The target was the regulatory protein RecX from Parasphingorhabdus: MKRLAIRYVERYATSRKKLAVYLHRKIAEREWQDTDPPAVEELVERMASLGYIDDALYAQNKASSLNRRGYGTRRVAHALYQAGIGEADAREAFQISESNSWIAADKFARKRRIGPYAETEQEADICRKQLQAFLRAGHDFDVASRFVFAKPGEEIIAEEQHWQNE

The starting design was an 82-residue minibinder: MKSLLQYVKEQTLNEDVEWMLDDIEGDLKDDVFLAYENIKKKLTPKQAKKLKKIYDLYEKGGKKALKEIKKAAKDLIKEINQ

Predicted starting complex, target first:
Amino acid sequence: MKRLAIRYVERYATSRKKLAVYLHRKIAEREWQDTDPPAVEELVERMASLGYIDDALYAQNKASSLNRRGYGTRRVAHALYQAGIGEADAREAFQISESNSWIAADKFARKRRIGPYAETEQEADICRKQLQAFLRAGHDFDVASRFVFAKPGEEIIAEEQHWQNE
Amino acid sequence: MKSLLQYVKEQTLNEDVEWMLDDIEGDLKDDVFLAYENIKKKLTPKQAKKLKKIYDLYEKGGKKALKEIKKAAKDLIKEINQ
Repeated sequence: MKRLAIRYVERYATSRKKLAVYLHRKIAEREWQDTDPPAVEELVERMASLGYIDDALYAQNKASSLNRRGYGTRRVAHALYQAGIGEADAREAFQISESNSWIAADKFARKRRIGPYAETEQEADICRKQLQAFLRAGHDFDVASRFVFAKPGEEIIAEEQHWQNE
Repeated sequence: MKSLLQYVKEQTLNEDVEWMLDDIEGDLKDDVFLAYENIKKKLTPKQAKKLKKIYDLYEKGGKKALKEIKKAAKDLIKEINQ
């Protein structure tokens, strides 16, 4: 068990919940019934106390990674909740993601050649589909609208007073 | 600023499925499993059967089955929106 946990945290950045789920699945795969179920949770907390796991740092790194890939804060929130991140550990990751909201949307628009990055002005039908794509990537409606309805070549000034107010 | 629980409360089942597909595309096995377990809790038995098809395709073929997985995901989303 302990050697499995060490190999995992050496290879993967992780959260407490993700490591616990991994270890439980490994126990089940071997069809081995441990008569001490708390052993997984005790080992996870031991790894965390030794500094191999840091949920707050995991959350911050995950938020940054998703934002760099063009995902918005709603997508970040989903990923953190899924990884078992508590409210306290998620707080700074949300600050990072909200401060990156325009940068992440810009990356999404560039990748898909939307708004300022389109060759020609798009018809309303196409703009609606593009807006839905932004929303599915977790971007806020107001931010997505600013990009979708911008004309080709139009400069969108990063109006991010929010991240400057940190 | 919204809390984590406020964001999660606003999340739709359609988004759950779409973001599971993102995890599949990235071949993030542990995240795919977590997504499967979390989404399953929110579904009717009929919908959960369709979700299981997606997960089984991923378990068997990995991201190489992505085209089939995306087709199954569209079918699940269609069932959710009925």

The site was largely helical. On the target, A77, Y81 and F94 offered a nonpolar patch beside a basic stretch around R74, R75 and H78, while Y8, K18, V21 and R25 formed a further surface. Everything here was computational: prediction, rather than an assay, supplied both structures and outcomes. Each candidate was compared with the template, the best design up to that point.

## Candidate 1: F33W

The binder bearing F33W was predicted to perform like the template. In the binder's third helix, phenylalanine had rested against target V21 and R25. Tryptophan kept only V21, and its larger ring brought no apparent benefit.

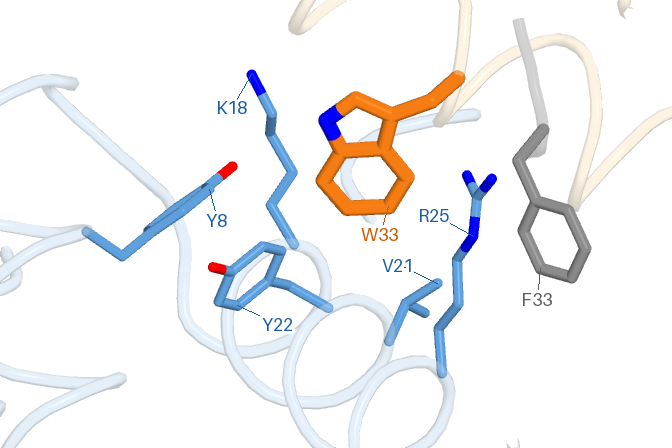
F33W near target V21 and R25, with the old side chain gray, the new one orange and target residues blue. In every panel, a dashed line is a polar contact in that particular model; the description keeps to bonds found in a majority of the models.

## Candidate 2: L5G

With L5G, computed binding came out about equal to the template's. This first-helix residue hydrogen-bonded to target E87 through its backbone. Glycine did the same, suggesting that the side chain was dispensable.

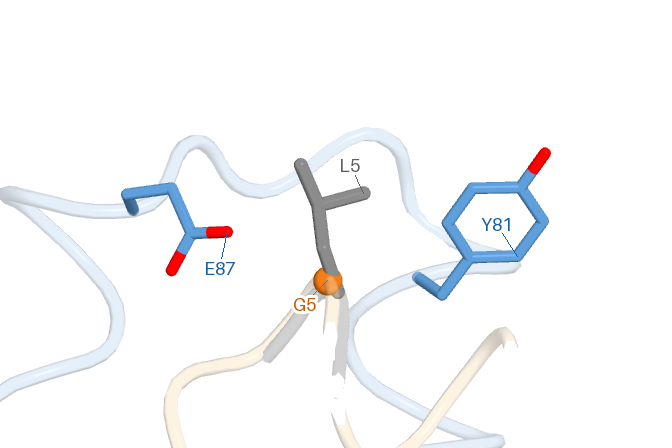
L5G beside target Y81 and E87.

## Candidate 3: W19G

For W19G, the prediction was a large loss of affinity. From the second helix, tryptophan had lain against target R74, R75 and H78 and hydrogen-bonded to the backbone of R136. With glycine, the binder could not be placed reliably, so the ring was probably an anchor.

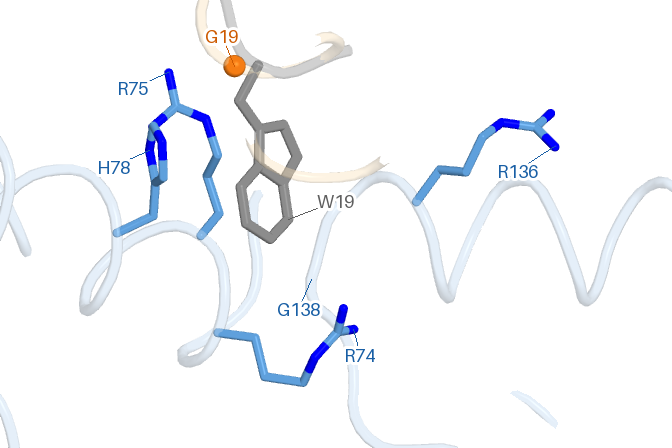
W19G laid onto the earlier pose, near target R74, R75, H78 and R136.

## Candidate 4: L4F

Next came L4F, which outperformed the template in modelled binding. In the first helix, leucine had touched target A77, Y81 and F94. Phenylalanine kept these and added L80, A90 and E87, though the backbone hydrogen bond to E87 disappeared. The larger ring likely filled this mostly nonpolar pocket better. Nearby, binder Y7 switched its hydrogen bond from target E98 to D140. This candidate became the template.

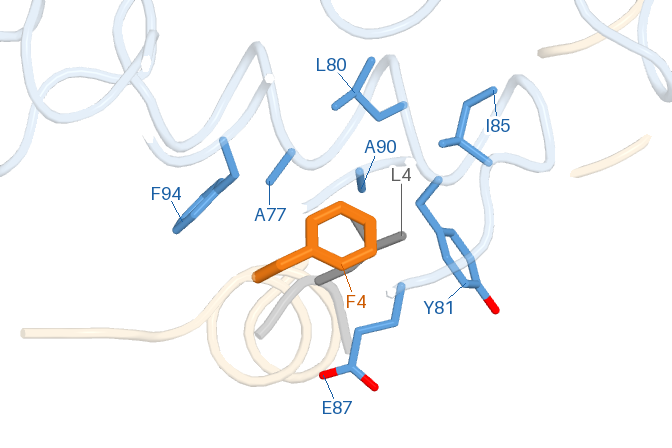
L4F among target A77, L80, Y81, A90 and F94.

## Candidate 5: D23A

When D23A was tried, predicted binding dropped. This second-helix aspartate had formed a salt bridge with target R75, whereas alanine made no lasting contact. Binder D22 picked up R75, but binder W19 lost its hold on target R74, R75 and R136. The aspartate may have helped keep that ring seated.

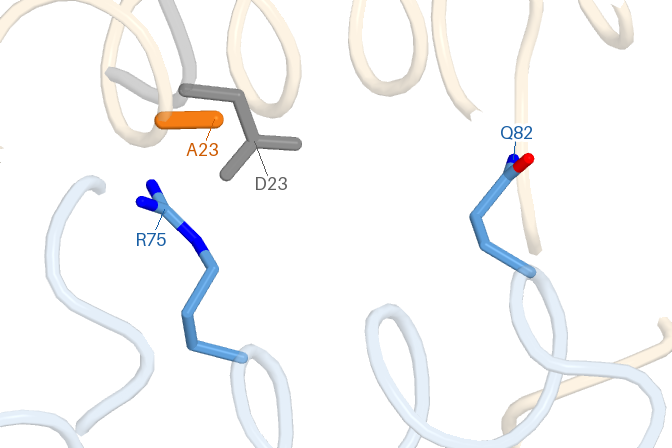
D23A near target R75 and Q82.

## Candidate 6: E15S

Given E15S, the binder's affinity was expected to fall steeply. Glutamate in the second helix had paired with target R74; short, neutral serine found no steady partner. The pose shifted, and binder F4 lost target A77, L80 and Y81, suggesting that the salt bridge helped position the whole binder.

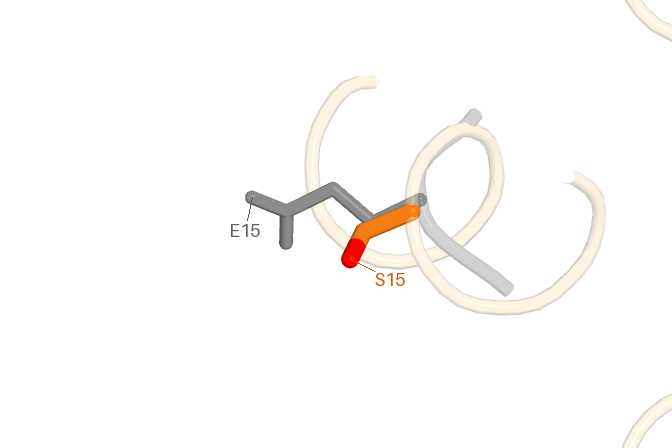
E15S, with the old binder laid onto the new pose.

## Candidate 7: K29Q

The binder bearing K29Q performed like the template in the prediction. This third-helix lysine had only grazed target R25, and glutamine made no persistent contact. Its charge seemed to matter little.

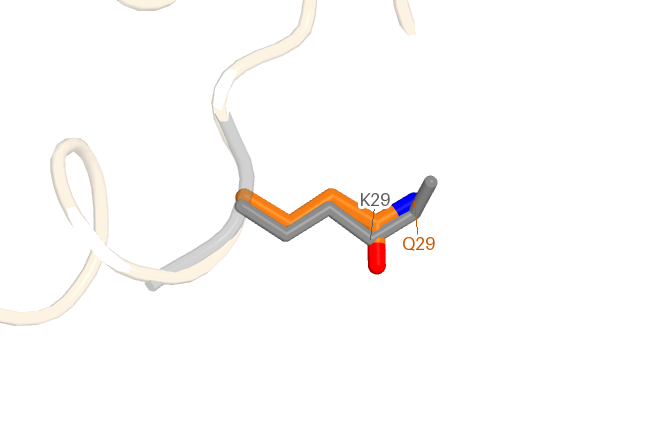
K29Q, with no target residue close enough to be drawn.

## Candidate 8: D30N

With D30N, predicted binding came out stronger than the template's. The third-helix aspartate had leaned on target Y8, hydrogen-bonded to it and formed a salt bridge with R25. Neutral asparagine kept only the packing against Y8, so the contacts did not explain the gain. D30N joined L4F in the template.

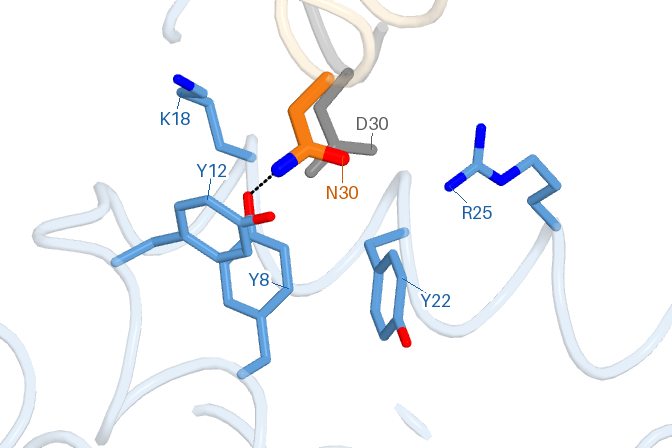
D30N near target Y8 and R25.

## Candidate 9: V8E

V8E brought a large loss of computed affinity. The first-helix valine had sat against target Y81. Glutamate held no contact, and binder F4 lost target A77 and L80. A charge was probably poorly accommodated beside this nonpolar patch.

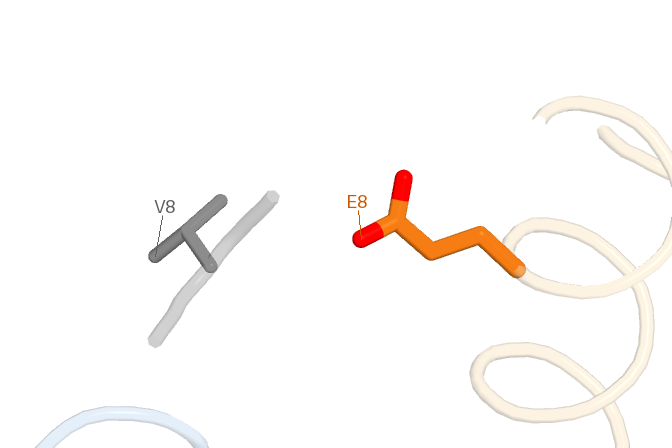
V8E, with the old binder laid onto the new pose.

## Candidate 10: Y7I

The binder carrying Y7I fell far short of the template in modelled binding. Tyrosine had stretched from the first helix across target T73, R74, A77 and F94 to hydrogen-bond with D140. Isoleucine retained R74, A77 and F94 but lost T73 and D140. The ring's reach, its hydroxyl or both likely mattered.

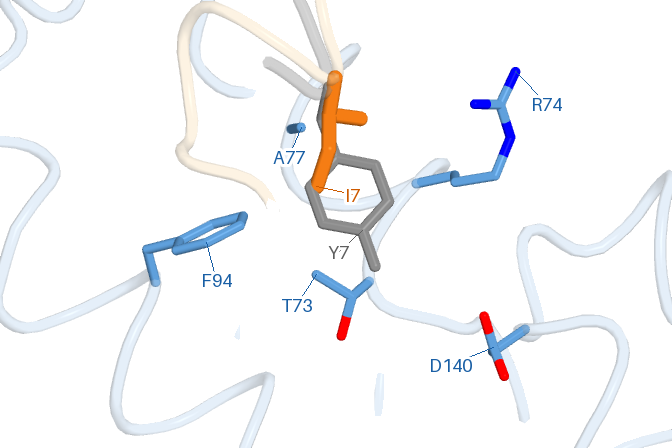
Y7I among target T73, R74, A77, F94 and D140.

## Candidate 11: E37D

When E37D was tried, predicted binding held steady. In the third helix, glutamate had brushed target V21, and the shorter aspartate settled against it. An acid meeting a nonpolar side chain presumably offered little either way.

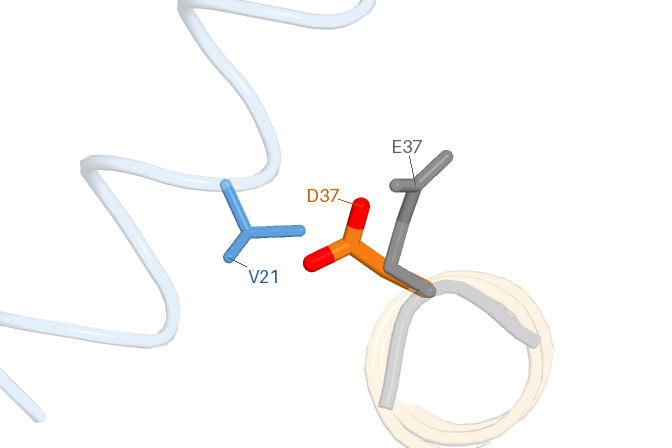
E37D beside target V21.

## Candidate 12: W19L

With W19L in place, affinity was expected to fall sharply. Leucine touched target R75, H78 and Q82 but gave up tryptophan's contacts with R74 and R136, including the hydrogen bond. Binder D23 also lost its salt bridge to target R75. Nonpolar bulk alone seemed a poor substitute for a flat ring with an NH donor.

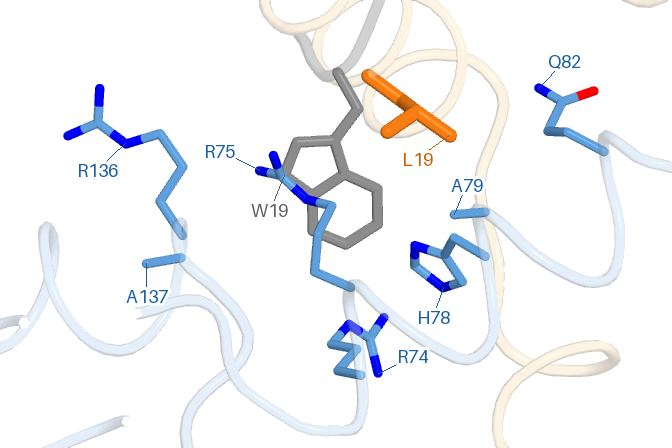
W19L among target R74, R75, H78, Q82 and R136.

## Candidate 13: D16N

The binder bearing D16N was predicted to underperform the template. This second-helix aspartate had hydrogen-bonded to target H78, which asparagine hardly reached. Binder D22 also lost its hydrogen bond to target Y71. A charged acceptor may have suited the histidine better.

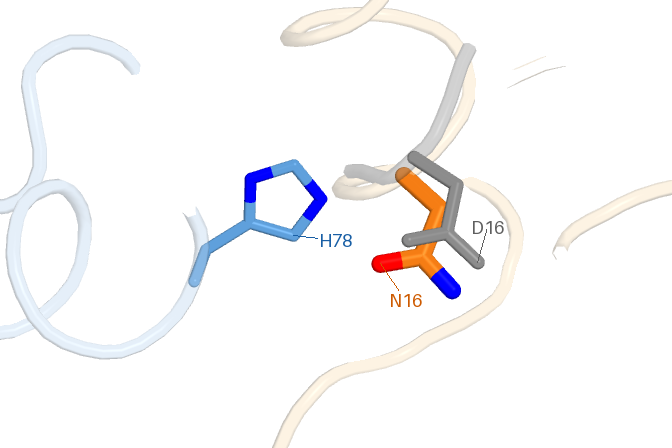
D16N beside target H78.

## Candidate 14: W19A

With W19A, computed binding came out far weaker than the template's. Tryptophan's contacts with target R74, R75, H78 and R136 gave way to no dependable pose. Since alanine favors helices, the missing ring, more than glycine's flexibility, probably explained the earlier loss too.

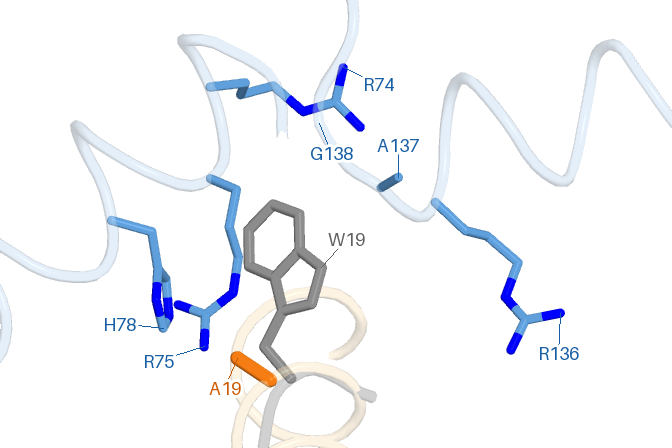
W19A laid onto the earlier pose, near target R74, R75, H78 and R136.

## Candidate 15: D31N

For D31N, the prediction was a loss of affinity. This third-helix aspartate had formed salt bridges with target K18 and K62. Asparagine managed only a hydrogen bond to K18, and binder D23 lost its pairing with target R75. Here, between lysines, the negative charge appeared useful.

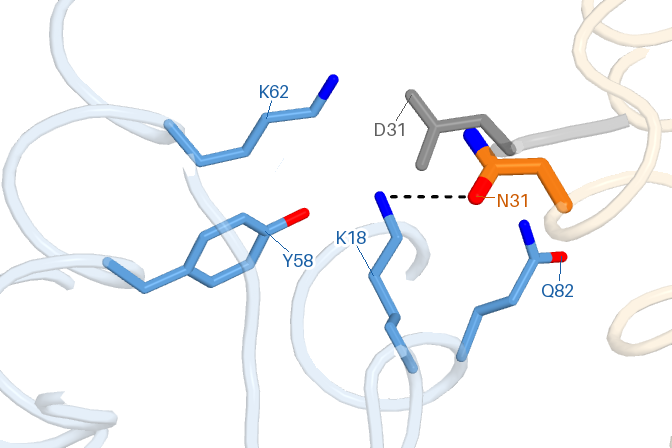
D31N near target K18 and K62.

## Candidate 16: L5Y

The binder carrying L5Y matched the template in modelled binding. Leucine had by now come to rest against target E87, which tyrosine only skimmed. As with glycine, the side chain here seemed to count for little.

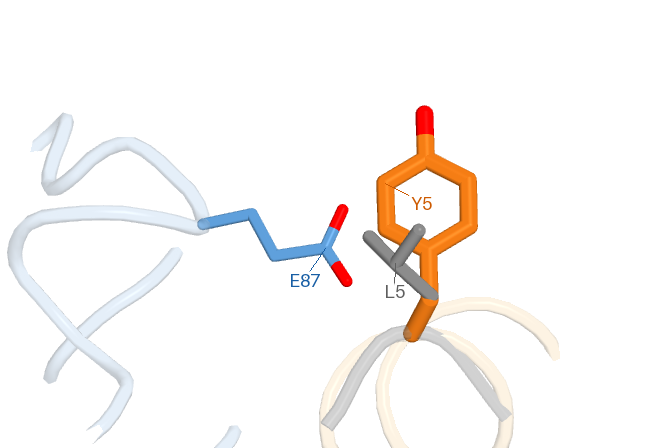
L5Y beside target E87.

## The design and its target

The best design overall carried L4F and D30N, and was predicted to bind better than the start, with a confidently modelled interface: MKSFLQYVKEQTLNEDVEWMLDDIEGDLKNDVFLAYENIKKKLTPKQAKKLKKIYDLYEKGGKKALKEIKKAAKDLIKEINQ

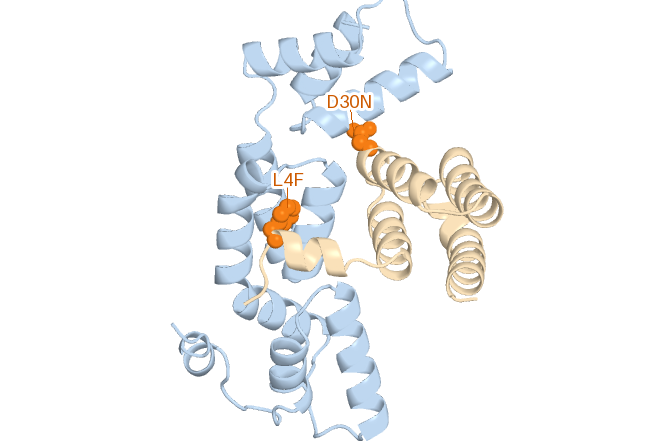
The final complex, with the target pale blue, the binder pale orange and side chains that differ from the start as orange spheres.

The predictions favored aromatic side chains at the heart of the interface: binder F4 in the pocket of target A77, L80, Y81, A90 and F94, binder Y7 reaching target D140, and binder W19 against target R74, R75, H78 and R136. Beside them, nonpolar binder V8 suited target Y81.

They also favored acids at particular spots: binder E15 for target R74, binder D16 for target H78, binder D23 for target R75, and binder D31 for target K18 and K62. At binder position 30, however, neutral asparagine was preferred, for reasons that remained unclear.

Binder positions 5, 29, 33 and 37 tolerated the mutations tried. The changes to avoid, by these predictions, were replacing W19 or Y7 with smaller, nonaromatic residues, putting an acid at position 8, and neutralizing E15, D16, D23 or D31.